# Reshaping a nanobody against mouse Josephin-2

Target, Josephin-2 from Mus musculus: MSQAPEARPSPPSVYHERQRLELCAVHALNNVLQEQLFSQEAADEICKRLAPDSRLNPHRSLLGTGNYDVNVIMAALQGLGLAAVWWDRRRPLSQLALPQVLGLILNLPSPVSLGLLSLPLRRRHWVALRQVDGIYYNLDSKLRAPEALGDEDGVRTFLAAALAQGLCEVLLVVTKEVEEAGCWLNTS

Starting nanobody, numbered sequentially along the chain: QVQLVESGGALVQPGGSLRLSCAASGRTSSISIVRWYRQAPGKEREWVAYILYIDGSTLYEDSVKGRFTISRDDARNTVYLQMNSLKPEDTAVYYCAAWATIGKQLPAYWGQGTQVTVSS

A model of the two together, with the target as the first chain:
Amino acid sequence: MSQAPEARPSPPSVYHERQRLELCAVHALNNVLQEQLFSQEAADEICKRLAPDSRLNPHRSLLGTGNYDVNVIMAALQGLGLAAVWWDRRRPLSQLALPQVLGLILNLPSPVSLGLLSLPLRRRHWVALRQVDGIYYNLDSKLRAPEALGDEDGVRTFLAAALAQGLCEVLLVVTKEVEEAGCWLNTS
Amino acid sequence: QVQLVESGGALVQPGGSLRLSCAASGRTSSISIVRWYRQAPGKEREWVAYILYIDGSTLYEDSVKGRFTISRDDARNTVYLQMNSLKPEDTAVYYCAAWATIGKQLPAYWGQGTQVTVSS
Repeated sequence: MSQAPEARPSPPSVYHERQRLELCAVHALNNVLQEQLFSQEAADEICKRLAPDSRLNPHRSLLGTGNYDVNVIMAALQGLGLAAVWWDRRRPLSQLALPQVLGLILNLPSPVSLGLLSLPLRRRHWVALRQVDGIYYNLDSKLRAPEALGDEDGVRTFLAAALAQGLCEVLLVVTKEVEEAGCWLNTS
Repeated sequence: QVQLVESGGALVQPGGSLRLSCAASGRTSSISIVRWYRQAPGKEREWVAYILYIDGSTLYEDSVKGRFTISRDDARNTVYLQMNSLKPEDTAVYYCAAWATIGKQLPAYWGQGTQVTVSS
């Protein structure tokens, strides 16, 4: 844990970006990776490579809602030797081999909180989950600080609740080696 | 494990040039990205430039764009930062950092830094 040598290892060895809404994909990437590896400029360069003949950025939503699509996240991870694997929501979460994944990126409906009864707007929000020093955290960039989820059971409980609300999509962030081995899934 | 050693820092006059080296050893085939950072006295460390190993793509922080060039020599396991048109505000300790895929994780490795001083 270096950093420049400070630090930090007071509990917050946990990197957490808080942010404005239109960059939540960039923040989820940096939060799951635990380092500011991506900026808006870097994400825009990825978008240009995905659609090189376009004068518009088709991988970025208009007016700052849902600022980058999943293909940008997948390409960013691929550039680092990582991969994103969709979790099949039909599978029991007991089959998810959490120790094999580097972290998770969730796509959630973004509730405008009129209590919990309002219909979600068409906004989608990217959220990182990651284990740091043995504890899983919700690193949602909208939070003031990381939210401790606890151990694997805590994460499975959080994921089960998110999936039960519908319109939740889960990406597993893994190394290419783990993706090829398929060991993120316990099927036996 | 990856070890990084920076070199090439020196005192130069404004407008001058330097080339920094970041020599890597250990499991260098696992490196995914190398980034240069700098930290001026009393300021937070900031990124400067990076190079992705998968395809050689580079990106530069705005204040150095057009003046600095990051490059890679695979045969020597070394990443360079060519710094041209140096200004007093480029004075800092320069660090290289590498992220490498090791098993299930993407750990970071840091060098010890090399001092660059730009003054007349």

All structures and binding outcomes here come from computed predictions, not measurements.

## CDR3 and CDR1

The first variant changes Gln105→Tyr in CDR3 and is predicted to hold the target about as tightly as its parent, the starting nanobody. Glutamine hydrogen-bonds to target Arg130, whereas tyrosine only grazes target Thr175. Binder Arg45 gains a salt bridge to target Glu35, so gains and losses may cancel. The parent stays.

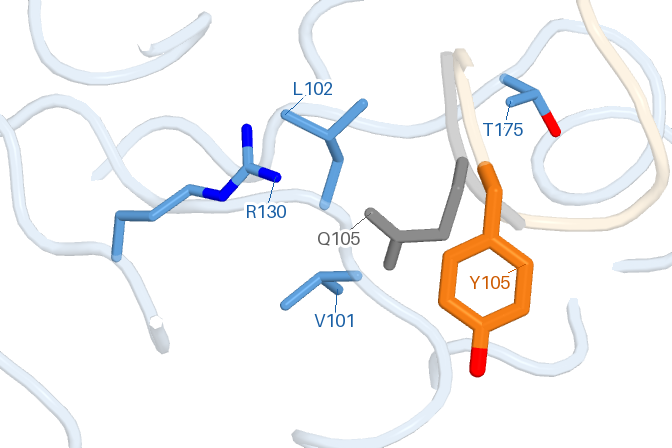
Gln105→Tyr, with the old side chain gray, the new one orange, and target Leu102, Arg130 and Thr175 blue. In every panel, a dashed line is a polar contact in that particular model; the description keeps to bonds found in a majority of the models.

Relative to the parent, Ile33→Leu with Lys104→Leu is predicted to strongly disfavor complex formation. In the parent, Ile33 of CDR1 rests on target Leu80, and Lys104 of CDR3 lies against target Gln100 and Val178. The variant cannot be placed reliably on the target, so contacts cannot show which change is responsible.

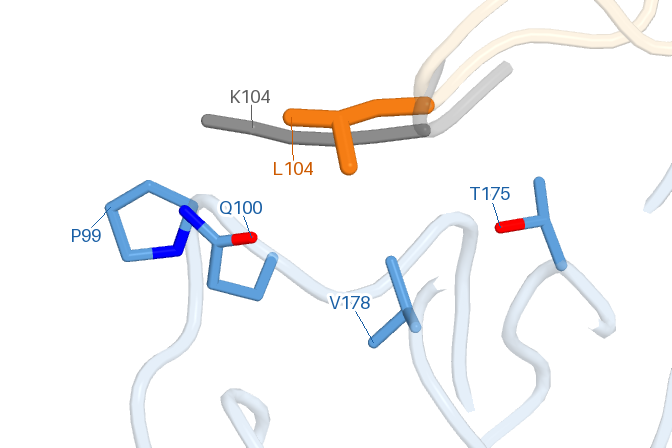
Lys104→Leu beside target Pro99, Gln100 and Val178.

If CDR3 acquires Gln105→Glu and Ala108→Lys, the complex is expected to be more stable. Position 105 gives up its hydrogen bond to target Arg130, but Lys108 forms a salt bridge with target Glu35, where alanine had no lasting contact. A long, positive side chain reaching this acidic loop residue plausibly outweighs the loss. Both changes pass into the new parent.

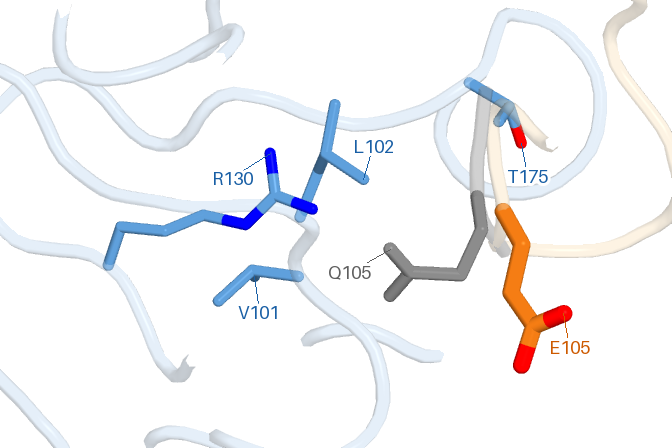
Gln105→Glu beside target Leu102, Arg130 and Thr175.

After Ser32→Pro, Ile33→Leu and Gly103→Ser, the binder's predicted hold is far looser than the parent's. Ser32 and Gly103 had hydrogen-bonded to target Leu80 and Thr175 respectively, and Ile33 had leaned on that same leucine. No dependable arrangement emerges for the variant. Proline lacks serine's hydroxyl and restricts the backbone, which might disturb CDR1, but its effect is not isolated.

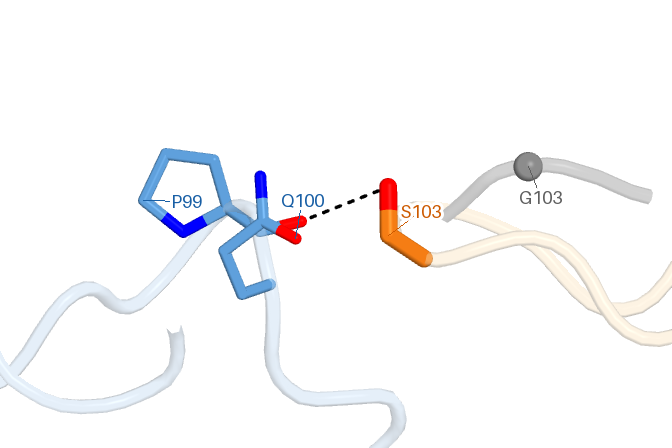
Gly103→Ser near target Pro99 and Gln100, with the old binder laid onto the new pose.

Ser32→Leu with Lys108→Asn seems, in the model, to work heavily against complex formation, leaving the binding geometry uncertain. Leucine has no hydroxyl to offer the backbone of target Leu80, and neutral asparagine cannot form a salt bridge with target Glu35. Either loss could matter.

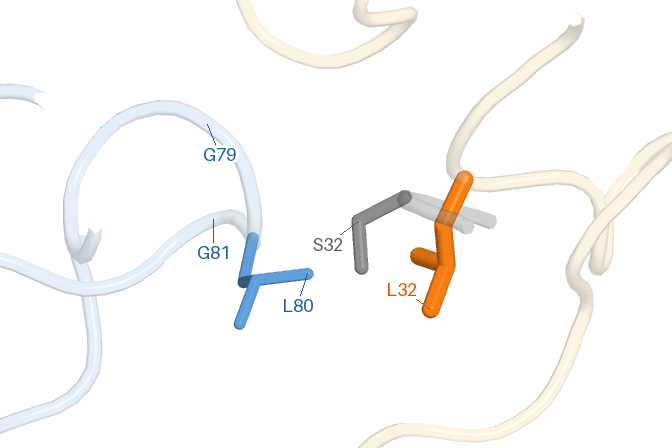
Ser32→Leu beside target Gly79, Leu80 and Gly81.

## Around target Leu80, Gly81 and Thr175

With Ile33→Leu, Ile54→Lys and Thr101→Leu, the complex is computed to be less stable. Leu33 adds target Leu37 to its contacts. In CDR2, Lys54 trades packing against target Leu50 and Gln78 for contact with Gly81 and a backbone hydrogen bond to Gly79. Leu101 shifts from target Gly81 to Leu82, while binder Gly103 and Lys104 lose their hydrogen bonds, suggesting that CDR3 sits less well. The parent is kept.

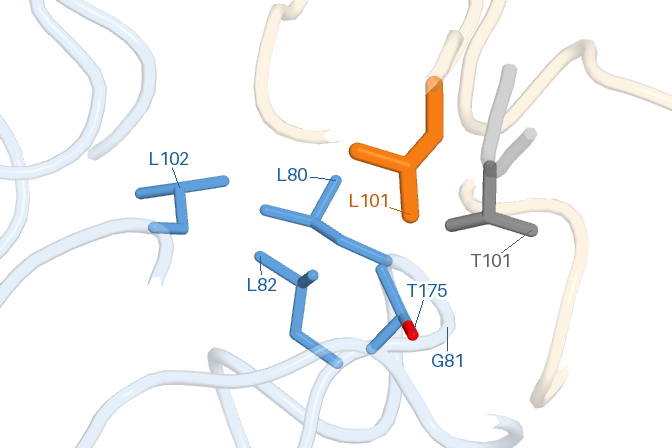
Thr101→Leu beside target Gly81, Leu82 and Thr175.

After Ile33→Met, Thr101→Pro and Gly103→Asp, the binder is predicted to grip more tightly than the parent. Flexible, nonpolar Met33 reaches target Leu37 as well as Leu80, and Pro101 stays against target Gly81. The backbone at 103 keeps its hydrogen bond to target Thr175 and adds one to Glu177, despite the nearby like charges. Proline may hold the loop in a shape suited to these bonds, although no single change can take the credit. All three are carried forward.

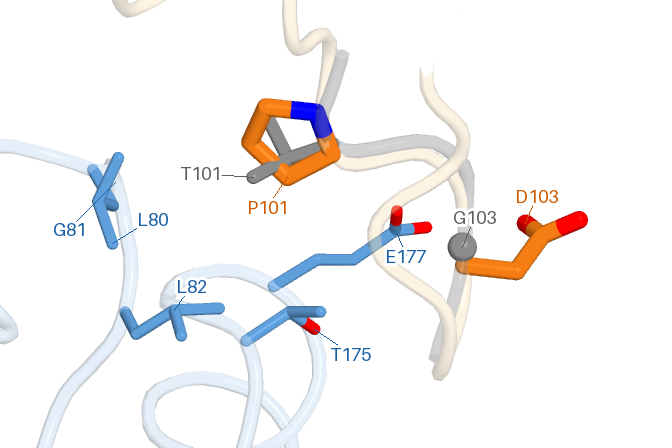
Gly103→Asp and Thr101→Pro beside target Gly81, Thr175 and Glu177.

Against this parent, Pro101→Val with Lys104→Gly is predicted to disfavor binding. Valine touches target Gly81 and Thr175, but glycine cannot replace lysine's packing against target Gln100. Binder Asp103 also loses its backbone hydrogen bonds. Both changes allow more backbone freedom, which may unsettle the loop.

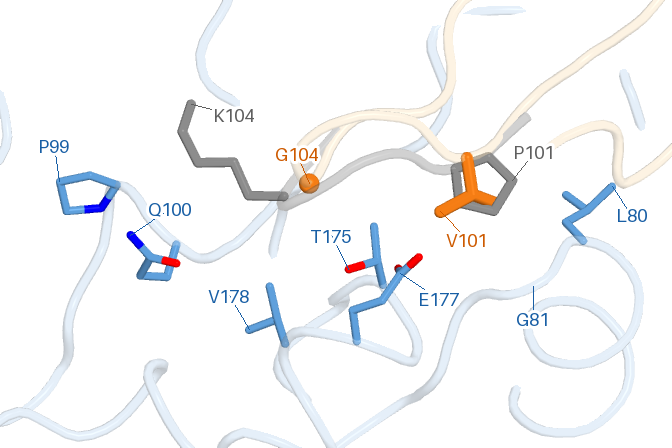
Pro101→Val and Lys104→Gly beside target Gly81, Gln100 and Thr175.

Given Pro107→Arg alone, the modelled complex is more stable. Neither residue makes lasting contact with the target, so direct contacts do not explain the gain. Binder Lys104 picks up a hydrogen bond to the backbone of target Pro99 while binder Leu52 leaves target Gly79, hinting at an indirect adjustment. This variant becomes the parent.

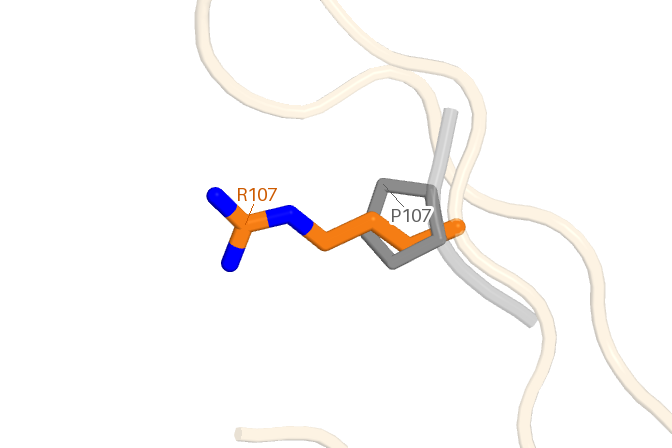
Pro107→Arg, with no target residue close enough to draw.

After Pro101→Leu and Asp103→Asn, the binder is expected to hold on more loosely. Pro101 in this parent sits against target Gly81 and Thr175, whereas leucine meets Gly81 and Leu82. Asn103 retains none of aspartate's backbone bonds to target Thr175 and Glu177. Since asparagine has the same backbone groups, the loss probably reflects a displaced loop.

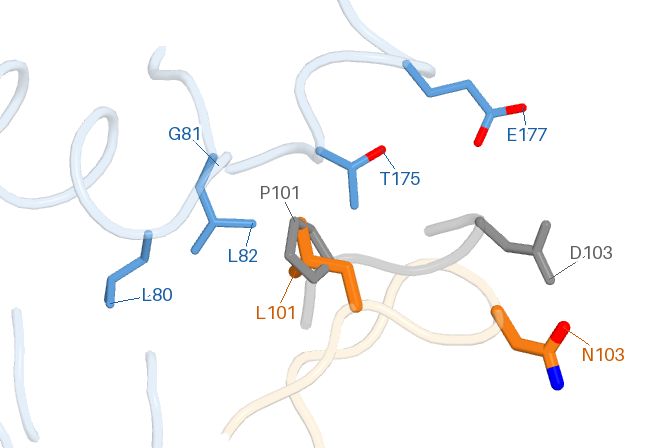
Pro101→Leu and Asp103→Asn beside target Leu82, Thr175 and Glu177.

## CDR2 and the CDR3 tip

Together, Tyr50→Met, Pro101→Leu and Lys104→Phe disfavor the predicted complex. Position 50 in CDR2 only brushes the target with either side chain. Phe104 lies against target Gln100 and Val178 but lacks lysine's hydrogen bond to target Pro99. Leu101 again turns toward target Leu82, and binder Asp103 loses its backbone bonds. The added nonpolar contact apparently does not repay these losses.

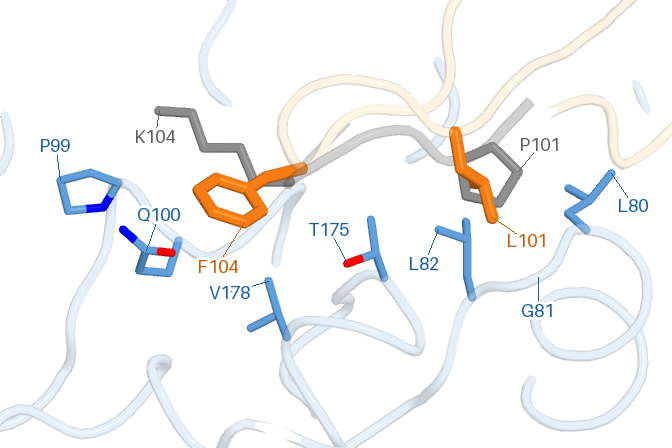
Lys104→Phe and Pro101→Leu beside target Leu82, Gln100 and Val178.

Should the binder acquire Ser57→Tyr, Leu59→Thr and Lys104→Tyr, the complex is predicted to be about as stable as before. Tyr57 spreads across target Glu45, Ile46 and Arg49, where serine hardly reached. However, Thr59 gives up leucine's contacts with target Glu41 and Ala42, and binder Lys65 loses its salt bridge to that glutamate. Tyr104 keeps target Gln100 but drops the bond to target Pro99. The exchange looks even, and the parent stays.

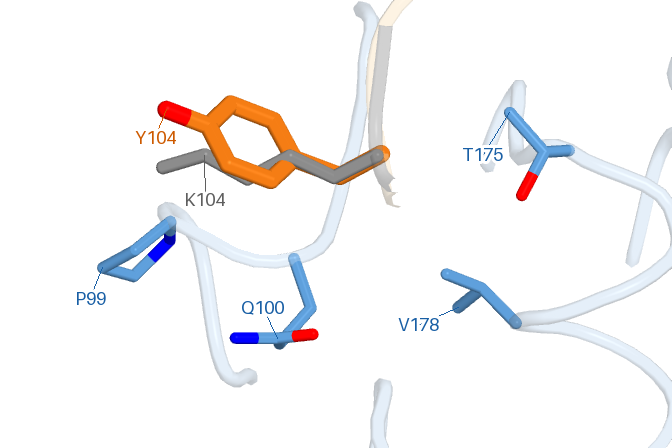
Lys104→Tyr beside target Pro99, Gln100 and Val178.

## Facing target Leu80 to Leu82

With Met33→Trp and Pro101→Met, the predicted hold is much looser than the parent's. Met33 had fitted against target Leu37 and Leu80, and Pro101 against target Gly81 and Thr175. The larger replacements may crowd this surface, but there is no trustworthy bound structure to confirm it.

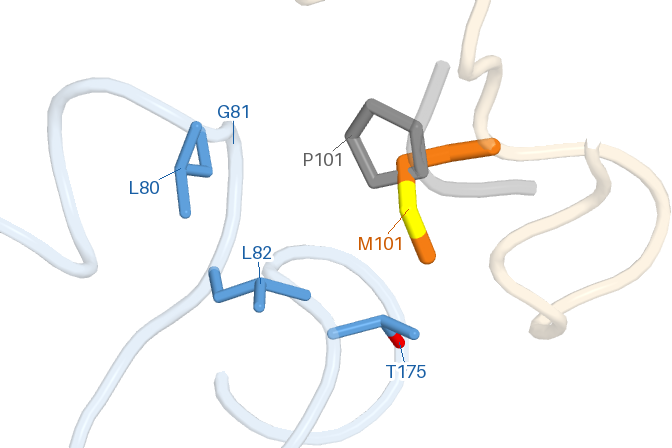
Pro101→Met beside target Gly81, Leu82 and Thr175.

On its own, Pro101→Leu is computed to disfavor complex formation. Leucine once more swaps target Thr175 for Leu82, and farther away binder Leu59 and Lys65 let go of target Glu41. This isolates a preference for proline over leucine, perhaps because the residue here influences how the whole nanobody sits.

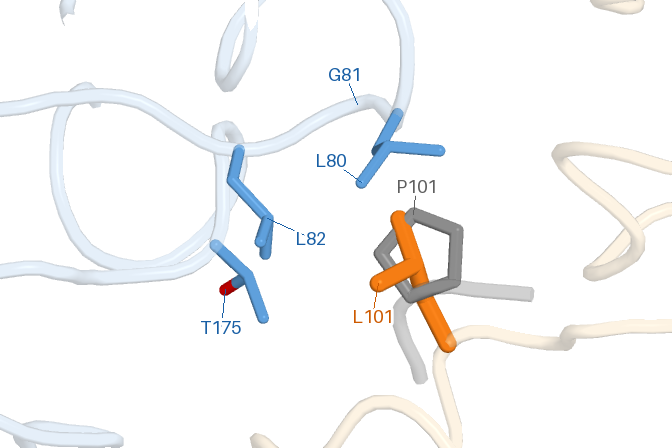
Pro101→Leu beside target Gly81, Leu82 and Thr175.

If Pro101→Thr and Glu105→Gln restore two starting residues, the complex is expected to be less stable. Threonine keeps proline's partners, and Gln105 recovers its hydrogen bond to target Arg130. Yet binder Asp103 loses its backbone bonds to target Thr175 and Glu177, which suggests that these matter more than the recovered bond.

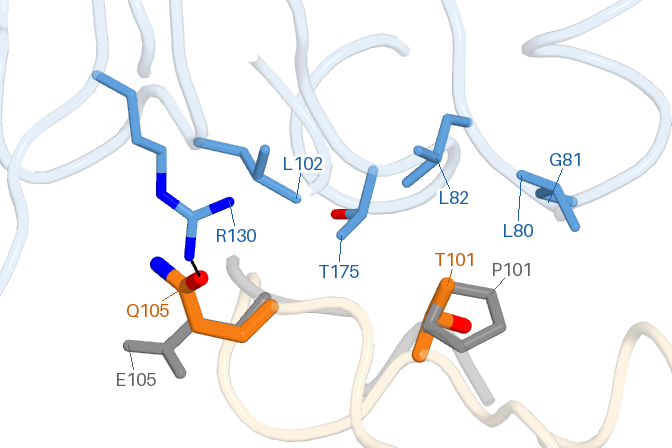
Pro101→Thr and Glu105→Gln beside target Gly81, Arg130 and Thr175.

## The ends of CDR3 and CDR1

After Lys108→Ala, the modelled binder holds on more loosely than the parent. Alanine loses both the packing and the salt bridge with target Glu35, and binder Asp103 loses its bond to target Glu177. Binder Arg45 pairs with target Glu35 instead, apparently without making up the difference. This single reversal supports a contribution from Lys108 itself.

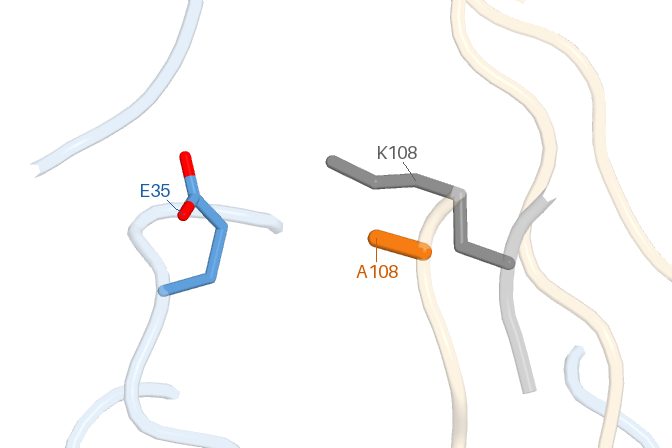
Lys108→Ala beside target Glu35.

Relative to the parent, Val34→Ile in CDR1 is predicted to leave complex formation essentially unaffected. Neither side chain steadily engages the target. Neighboring binder Arg35 loses its hydrogen bond to the backbone of target Leu37 at little apparent cost. The change is not kept.

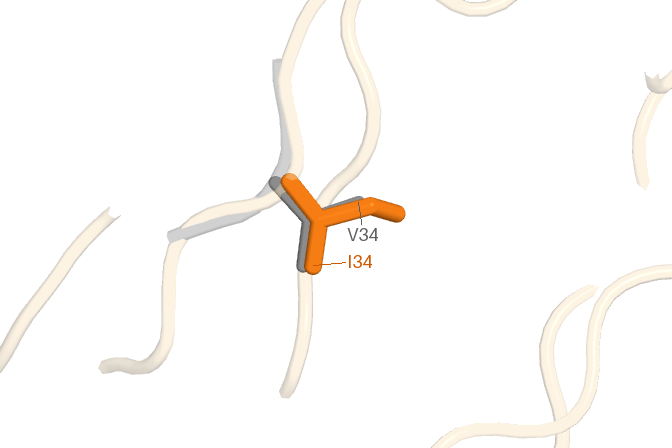
Val34→Ile, with no target residue close enough to draw.

## The whole interface

The best design carries Ile33→Met, Thr101→Pro, Gly103→Asp, Gln105→Glu, Pro107→Arg and Ala108→Lys. It is predicted to bind far better than the starting nanobody, with a confidently modelled interface.

Its sequence: QVQLVESGGALVQPGGSLRLSCAASGRTSSISMVRWYRQAPGKEREWVAYILYIDGSTLYEDSVKGRFTISRDDARNTVYLQMNSLKPEDTAVYYCAAWAPIDKELRKYWGQGTQVTVSS

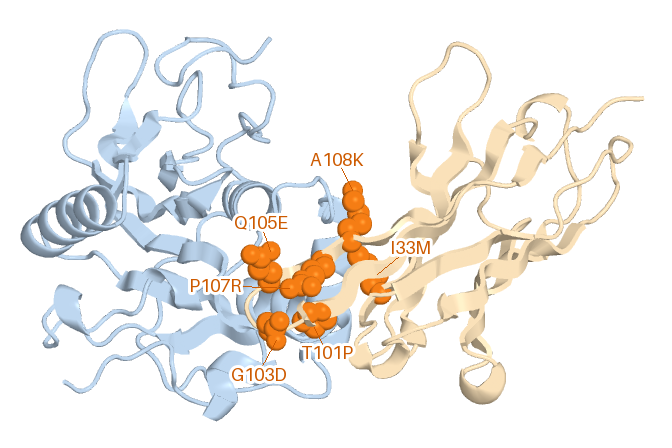
The final complex, with the target pale blue, the binder pale orange and the side chains that differ from the start as orange spheres.

The predictions favor nonpolar cover for the target's leucines: binder Met33 on Leu37 and Leu80, Trp99 on Leu37, and Leu106 on Leu82. Alongside, small polar Ser32 and long basic Arg35 bond to the target's backbone. Positive side chains suit the target's acidic residues, with binder Lys108 meeting Glu35 and, less directly tested, Lys65 meeting Glu41.

In CDR3, they favor compact, rigid proline at 101, a backbone at 103 that reaches target Thr175 and Glu177, and lysine at 104 beside target Pro99 and Gln100. Arginine is preferred to proline at 107, without a direct contact to explain it.

The predictions argue against leucine at 101 and against removing the lysine at 108. Replacing Ser32 or putting tryptophan at 33 also looks risky, though these were only tried alongside other changes. Extra packing is not favored when it comes at the cost of CDR3's backbone hydrogen bonds.